# A nanobody on the strands and loops of LAFE_0C01178g1_1

The starting design is a nanobody that lays all three of its binding loops against LAFE_0C01178g1_1, a protein from a Saccharomycetales yeast. Every structure and every effect on binding described here is computed, and none has been tested by experiment.

Target sequence: MSDQPNQKIDLAQVVPNAVGMLAFDENDNVIEASGLGKDRVTDIAQLKLVELDSEGFGLLQVENVQIIILKQEGKMIAVYTYIKP

Starting nanobody: QVQLVESGGGLVQAGGSLRLSCAASGRDLIILAVGWFRQAPGKEREIVGAIKWILGSTYYADSVRGRVTISRDYAQNTVYLQMNSLKPEDTAVYYCAAQTEFSPRGIEPEELYNYWGQGTQVTVSS

Folding the sequences together gives this model.
């Protein structure tokens, strides 16, 4: 029972000051949501368009919110954090 | 505003070891990667290696072939460059640099680093 072939990264625990998370599969089914992520399911379409690096890591900033993205095995995890002044 | 301060440079004999530190501070940006670069007199600045801050994956230049290790300390907001088996050709000013804007090109290209420290001198005597 492995969520991915190499390593599962709990991005919400390694991102300081995370305020929410949203995990979804390649068919846009929500796997898990917490905090701000529960109110951001409509972000899925935009999150899928974010260009990712070779490890599946990406970042999207909208106003004062940064969304850190990790895609592995067709699943996407987005972690929401605020930009502090 | 990210501020980077290198420390740990100095004079060391060939075959010796040295650990450089890069302390990062700043309140308004997430650091995505830290890279170590060096510039010897009369040469272009070159990457030594880099670490992705969140995932911890590393890159090392061929010129340092298994002699360096980069690590990070989340609590201290610090990245380390451990250098072993030092050679006179490792003599250079060493800079740490931070990437705060995401790029899908990875962490190797120098132009992706938008904050730079002042540098610390490393001199390896024979």
């Amino acid at each position: 029972m492995s969520d991915q072939p190499n390593q599962k990264i709990d991005l919400a625990q390694v991102v300081p000051n995370a305020v929410g998370m949203l995990a979804f599969d390649e068919n846009d089914n929500v796997i898990e949501a917490s905090g701000l992520g529960k109110d951001r399911v409509t972000d899925i379409a935009q999150l899928k368009l974010v260009e990712l690096d070779s490890e599946g890591f990406g970042l999207l900033q909208v106003e004062n919110v940064q969304i850190i993205i990790l895609k592995q095995e067709g699943k996407m995890i987005a972690v929401y954090t605020y930009i502090k002044p | 505003q990210v501020q980077l301060v290198e420390s740990g440079g100095g004079l060391v004999q060939a075959g010796g070891s040295l650990r450089l530190s890069c302390a990062a501070s700043g309140r308004d940006l997430i650091i995505l990667a830290v890279g170590w670069f060096r510039q010897a007199p009369g040469k272009e600045r070159e990457i030594v290696g880099a670490i992705k801050w969140i995932l911890g994956s590393t890159y090392y230049a061929d010129s340092v072939r298994g002699r360096v290790t980069i690590s990070r300390d989340y609590a201290q907001n610090t990245v380390y460059l451990q250098m072993n088996s030092l050679k006179p050709e490792d003599t250079a000013v060493y800079y740490c640099a931070a990437q705060t804007e995401f790029s899908p090109r990875g962490i190797e290209p120098e132009e992706l680093y938008n904050y730079w420290g002042q540098g610390t001198q490393v001199t390896v005597s024979s």

Residues are numbered sequentially along each chain, without an antibody numbering scheme. The site is a largely hydrophobic stretch of strands bordered by an acidic loop. From CDR1, the binder's Ile30 rests on target Gln66, and Leu32 on target Phe57 and Leu59. In CDR2, Ile54 and Leu55 cover target Phe57 and its neighbors, Lys52 forms salt bridges with target Asp53 and Glu55, and Ser57 hydrogen-bonds to that same glutamate. From CDR3, Phe102 spans target Leu52, Asp53, Phe57, Gly58 and Leu59, while Pro104 meets target Glu51.

Each step edits the parent, the highest-ranking design up to that point, and is compared with it. Edited residues always belong to the binder.

## The rim and the acidic loop

Step 1 changes Arg27 to Tyr in CDR1, where the arginine only grazes target Lys84. The ranking is essentially unchanged. The tyrosine finds no lasting contact, so one peripheral side chain seems simply to replace another. The parent stays.

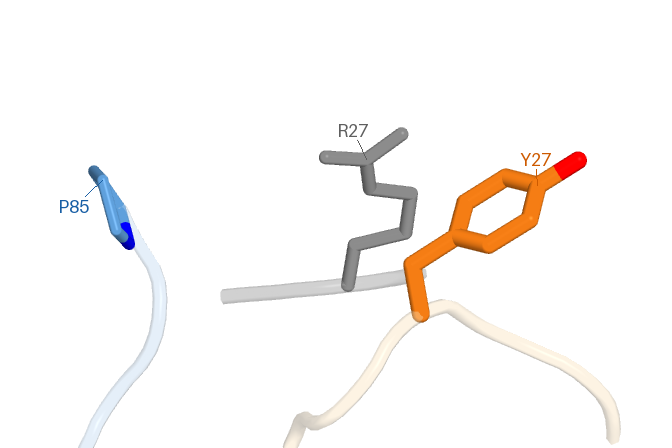
Arg27 to Tyr near target Pro85, with the old side chain in gray, the new one in orange and target residues in blue. Dashes in these pictures mark polar contacts in a single prediction; the text counts only contacts that most of the models share.

Step 2 combines Lys52 to Arg with Leu55 to Val. The lysine pairs with target Asp53 and Glu55, and the leucine reaches target Ile9, Glu55, Phe57 and Leu70. The variant ranks lower and is dropped. Its position on the target is uncertain, so no new contacts can be read. Arginine keeps the charge but changes its geometry, and valine has less reach; either could be responsible.

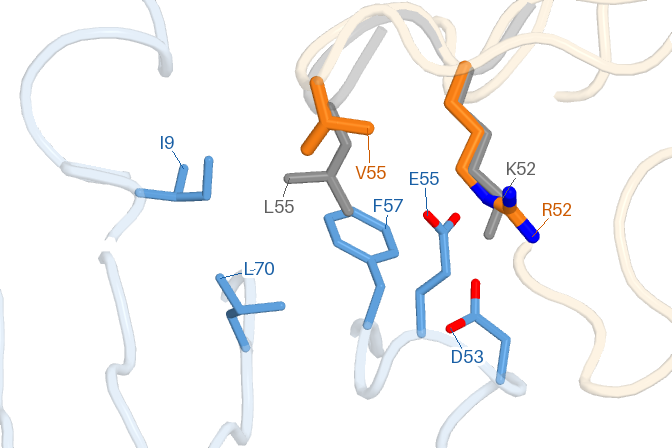
Lys52 to Arg and Leu55 to Val, laid onto the parent's pose beside target Ile9, Asp53, Glu55, Phe57 and Leu70.

In step 3, Ser103 to Asp alters a CDR3 residue that brushes target Asp53. The result is level with the parent, which is retained. The aspartate holds no steady contact, which may be why a negative charge is tolerated so near the acidic loop. Elsewhere, binder Ile54 picks up target Val14.

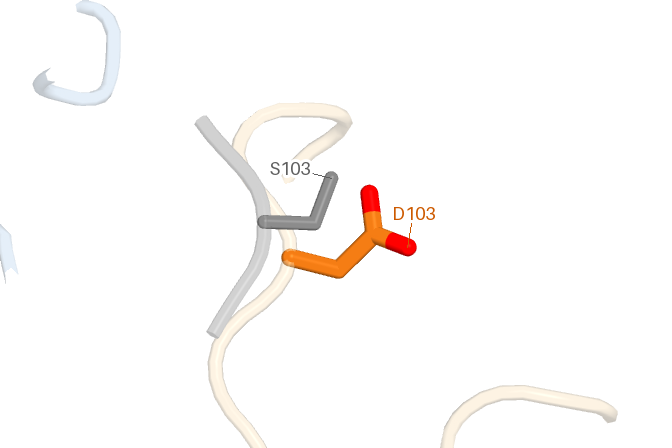
Ser103 to Asp, with no target residue close enough to be drawn.

## The strand face

Step 4 changes Leu32 to Val, shortening a side chain that lies on target Phe57 and Leu59. This design outperforms the parent in silico and replaces it. Valine barely reaches those residues, and binder Leu55 loses target Phe57. However, binder Ile30 now packs against target Leu59 and Thr81 and makes a backbone hydrogen bond to Gln66. Less bulk at position 32 probably lets CDR1 settle more closely.

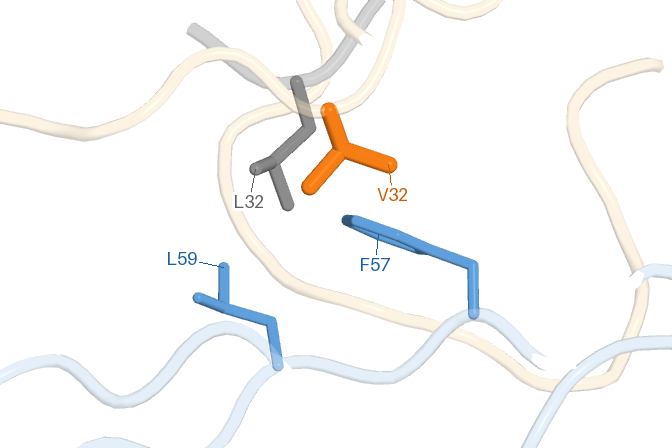
Leu32 to Val beside target Phe57 and Leu59.

Step 5 pairs Phe102 to Ile with Pro104 to Lys. In this parent the phenylalanine covers target Glu51 through Asp53 and Phe57 through Leu59, and the proline sits against Glu51. The pair is computed to be unfavorable and is discarded. No reliable binding pose emerges. Although lysine might seem suited to an acidic neighbor, losing a broad aromatic ring, a loop-stiffening proline, or both may matter more.

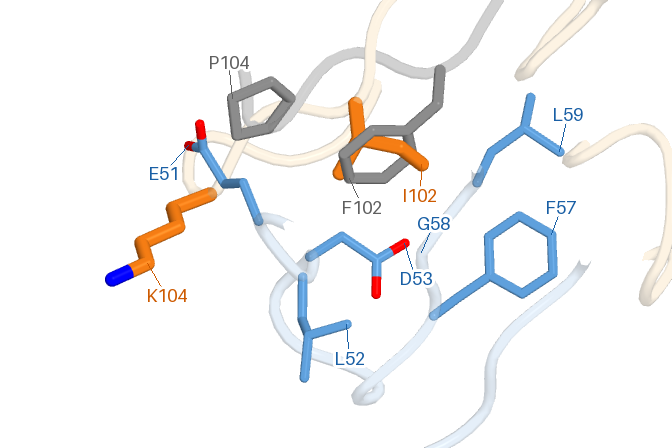
Phe102 to Ile and Pro104 to Lys, with target Glu51 through Asp53 and Phe57 through Leu59.

Step 6 makes the edits Asp28 to Asn, Leu29 to Ile and Val32 to Leu. Asp28 skims target Ile83 and Lys84, Leu29 rests on Ile83, and Val32 lightly meets Phe57 and Leu59. The combination underperforms in silico and is not kept. Asn28 packs against target Lys84, but Ile29 lets go of Ile83. Leu32 recovers its old contacts, while binder Ile30 loses target Leu59 and the hydrogen bond to Gln66. That reversal fits the crowding inferred in step 4, though the other edits may contribute.

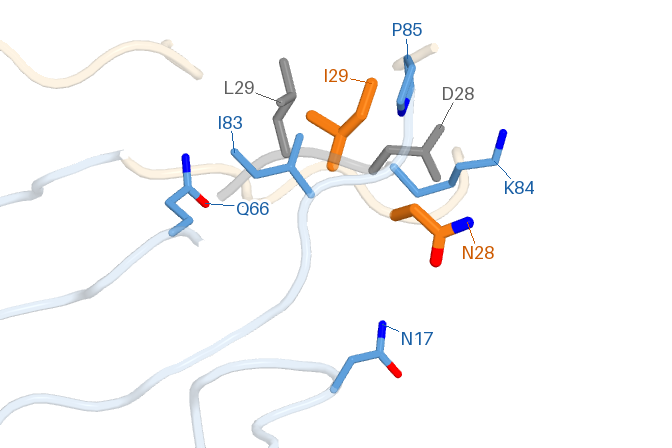
Asp28 to Asn and Leu29 to Ile near target Asn17, Gln66, Ile83, Lys84 and Pro85.

Step 7 touches every loop with Leu29 to Asp, Ser57 to His and Phe102 to Gly. These residues supply, respectively, packing on target Ile83, the hydrogen bond to Glu55, and broad cover around Phe57. The variant ranks far lower, leaving the parent in place. The model cannot place it with confidence. Putting a charge against a hydrophobic residue, enlarging a small hydrogen-bonding group and deleting a ring are all plausible costs.

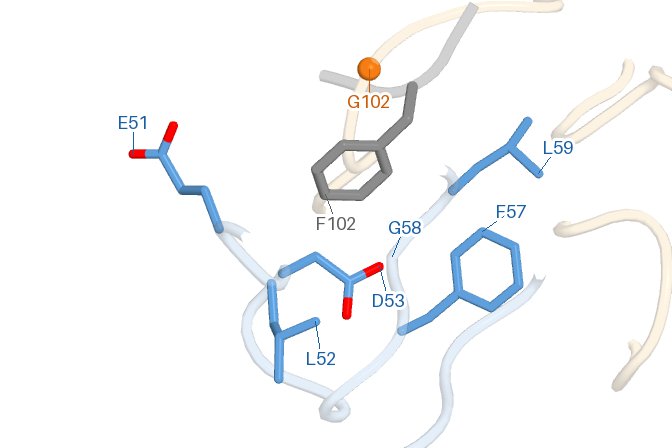
Phe102 to Gly, laid onto the parent's pose beside target Glu51 through Asp53 and Phe57 through Leu59.

Step 8 brings together Arg27 to Tyr, Leu29 to Gln and Leu55 to Phe. Arg27 has no regular partner here, Leu29 contacts target Ile83, and Leu55 lies against target Ile9, Glu55 and Leu70. In silico the variant underperforms by a wide margin and is set aside. Its pose is again unreliable. Since Tyr27 was tolerated earlier, the likelier causes are a polar side chain at 29 or a bulky ring at 55.

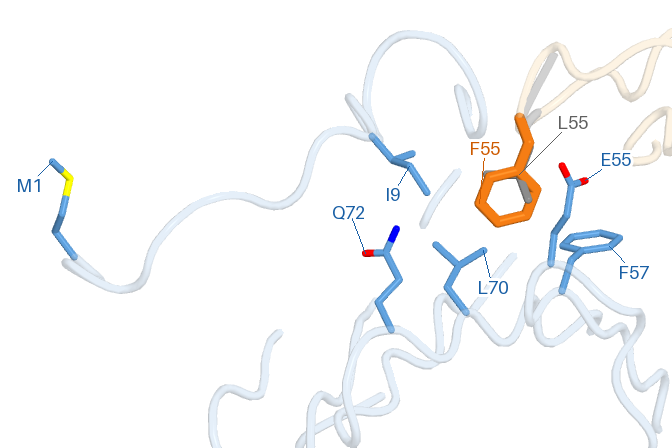
Leu55 to Phe among target residues including Ile9, Glu55, Phe57 and Leu70.

## The target's C-terminal end and the flanking loops

Step 9 tries Asp28 to Trp, where the aspartate makes only glancing contact with target Ile83 and Lys84. The ranking hardly moves, and the parent stands. Tryptophan packs against target Ile83, Lys84 and Pro85, but covering this possibly mobile chain end brings no clear predicted benefit.

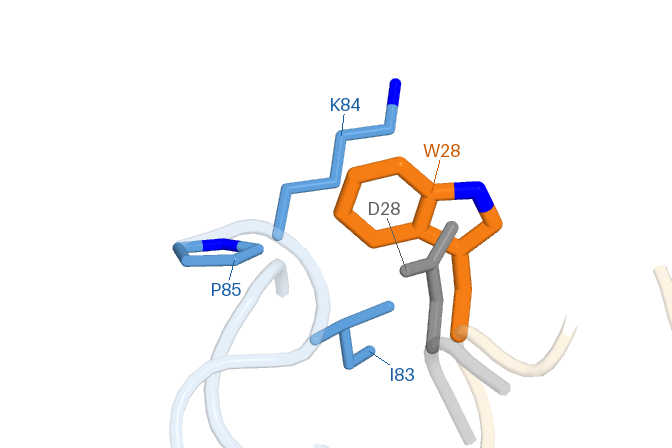
Asp28 to Trp beside target Ile83, Lys84 and Pro85.

Step 10 changes the same lightly engaged Asp28 to Glu. This is computed to be neutral, and aspartate remains. The longer acid merely grazes target Lys84 without forming a salt bridge, suggesting that the position is permissive in this parent.

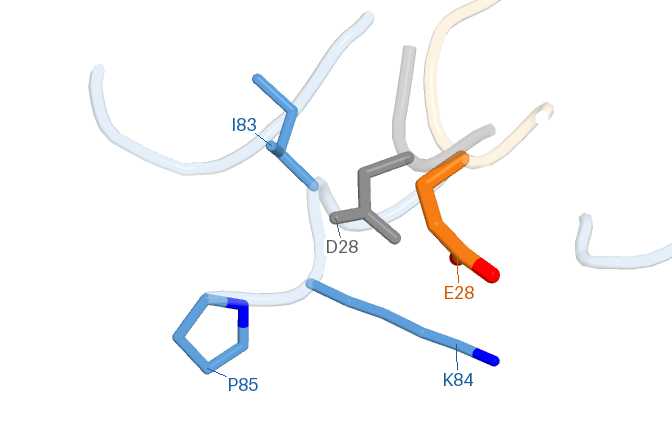
Asp28 to Glu beside target Ile83, Lys84 and Pro85.

Step 11 joins Arg27 to Tyr with Val32 to Ala. The arginine has no steady contact, and the valine just reaches target Phe57 and Leu59. The variant ranks higher and becomes the parent. Tyr27 stays unengaged, and Ala32 only brushes target Leu59. Binder Leu55 regains target Phe57, while Ile30 gives up packing on target Gln66 and Thr81, and Phe102 loses target Glu51. This mixed exchange does not explain the gain. Step 4 and the neutral tyrosine of step 1 point toward the smaller residue at 32, but alanine is never tested alone.

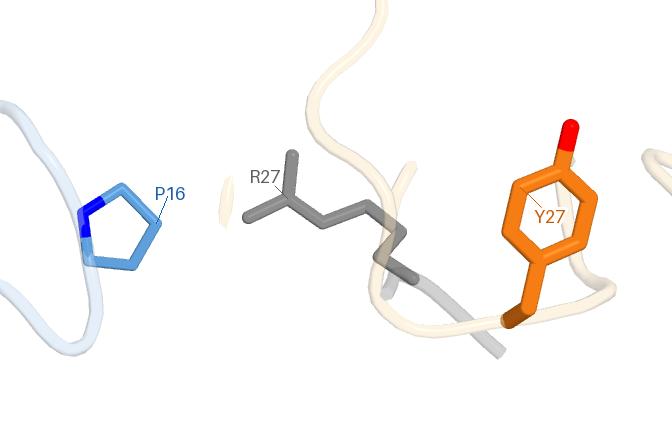
Arg27 to Tyr near target Pro16.

Step 12 introduces Leu29 to His, Gly56 to His and Pro104 to Asn. Leu29 now rests on target Gln66 and Ile83, Gly56 grazes target Asp3, and Pro104 meets target Glu51. The set is computed to be strongly unfavorable and is rejected. There is no dependable pose to inspect. Packing may suffer at 29 or 104, and replacing glycine or proline can distort a loop.

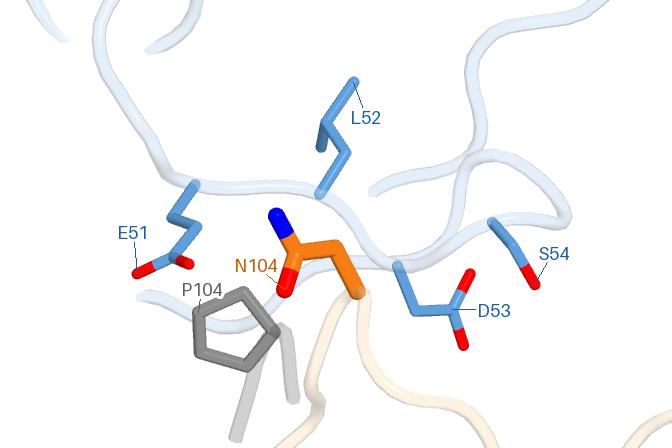
Pro104 to Asn beside target Glu51, Leu52, Asp53 and Ser54.

In step 13, Ile31 to Phe enlarges a residue in slight contact with target Leu59. The design outperforms its parent in silico, so Phe31 is carried forward. The ring itself touches Leu59 just as lightly, but its neighbors engage. Binder Tyr27 packs on target Pro85, Asp28 forms a backbone-to-backbone hydrogen bond with target Lys84, and Ile30 returns to target Gln66. The edit probably works by shaping CDR1.

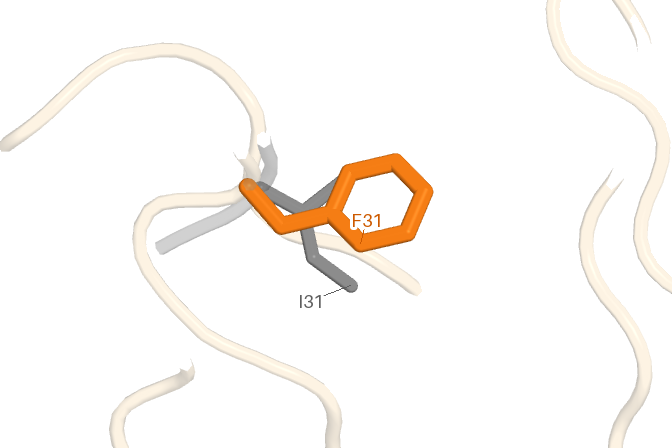
Ile31 to Phe, with no target residue close enough to be drawn.

Step 14 couples Tyr27 to Val with Pro104 to His, replacing residues that lie against target Pro85 and Glu51, respectively. The ranking falls far lower, and both edits are abandoned. The variant has no well-defined pose. Every replacement of Pro104 accompanies such a loss, suggesting that its rigid ring matters, although it is never changed alone.

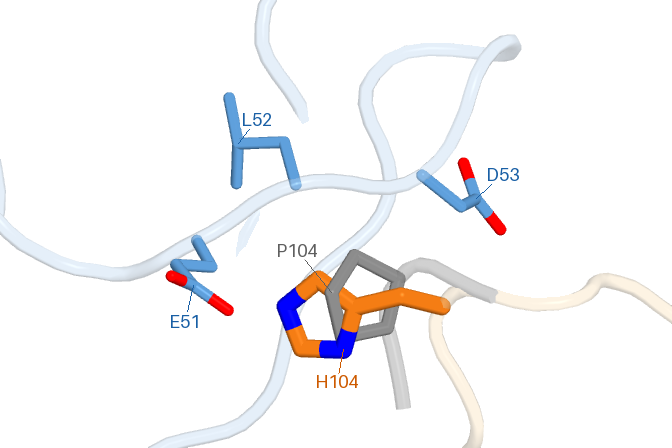
Pro104 to His beside target Glu51, Leu52 and Asp53.

Step 15 combines Asp28 to Trp with Glu101 to Ile. Asp28 packs against target Lys84 and shares the backbone hydrogen bond with it; Glu101 has no steady partner. The pair is computed to be favorable and is adopted. Trp28 preserves the bond and packs on target Pro16 and Asn17, a different surface from the one in step 9. Ile101 makes no lasting contact. The reshaped CDR1 may now position tryptophan usefully, or removing an acid from CDR3 may help against an acidic site.

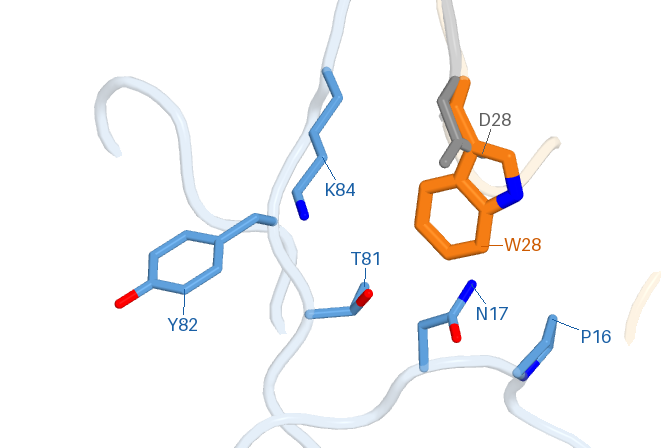
Asp28 to Trp among target Pro16, Asn17, Thr81, Tyr82 and Lys84.

## The outer parts of CDR3

Step 16 changes Gly106 to Pro, Glu108 to Tyr and Pro109 to Glu, none of which holds a contact with the target. The variant ranks higher and takes over as parent. The new residues also stay off the target, but binder Pro104 adds target Asp53, while Ile30 loses its packing on target Gln66. A change in the shape or stiffness of CDR3 is plausible, though no single edit can be credited.

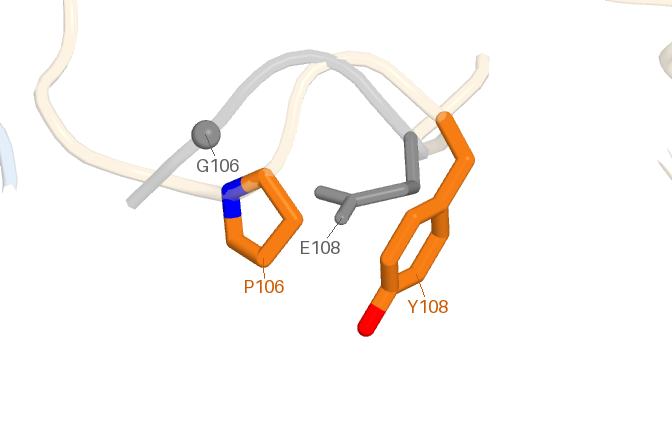
Gly106 to Pro and Glu108 to Tyr, with no target residue close enough to be drawn.

Step 17 makes Thr100 to Val and Ser103 to Thr, again at positions without steady contacts. It performs on a par with the parent, which is kept. Val100 brushes target Leu59, Thr103 remains free, and binder Phe102 loses target Asp53. These conservative edits appear to matter little.

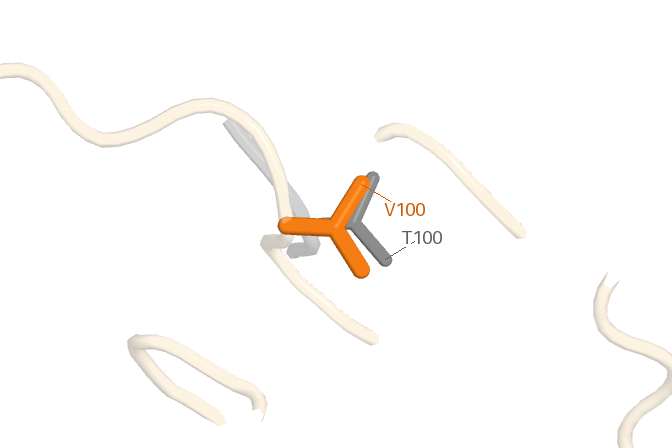
Thr100 to Val, with no target residue close enough to be drawn.

## The whole interface

The best design overall comes from step 16. It ranks far higher than the start, and its interface is predicted with confidence. It carries Tyr27, Trp28, Phe31, Ala32, Ile101, Pro106, Tyr108 and Glu109.

Final nanobody: QVQLVESGGGLVQAGGSLRLSCAASGYWLIFAAVGWFRQAPGKEREIVGAIKWILGSTYYADSVRGRVTISRDYAQNTVYLQMNSLKPEDTAVYYCAAQTIFSPRPIYEEELYNYWGQGTQVTVSS

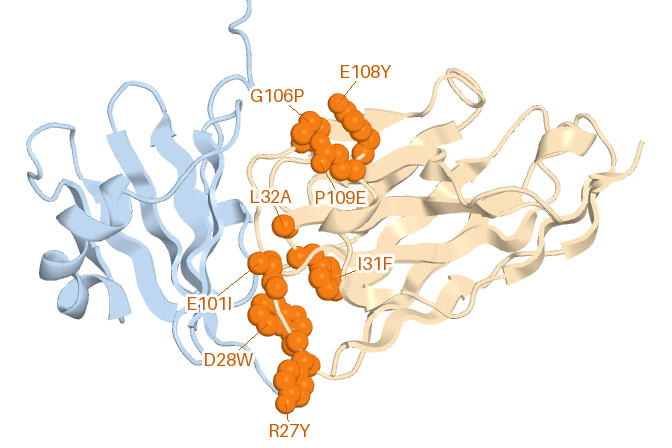
The final complex, with the target in pale blue, the binder in pale orange and side chains that differ from the start as orange spheres.

The predictions favor a binder that covers the target's Phe57, Gly58, Leu59 and Leu70 with hydrophobic side chains: an aromatic ring at binder position 102, and aliphatic residues at 54 and 55. At the acidic loop, they favor retaining Lys52 for target Asp53 and Glu55, Ser57 for its hydrogen bond to Glu55, and Pro104 against target Glu51 and Asp53.

In CDR1, the preferred arrangement has a small residue at 32 and phenylalanine at 31. Binder Leu29 rests on target Ile83, Tyr27 on Pro85, and Trp28 and Ile30 on Pro16, with backbone hydrogen bonds to target Lys84 and Gln66. Framework Tyr74 adds a contact with target Val14.

The predictions argue against leucine-sized bulk at 32. They also discourage polar residues at 29, resizing Leu55, and replacing Lys52, Phe102 or Pro104, although that evidence comes only from combined edits. The computed gains come from leaving these central contacts in place and adjusting the loop residues around them.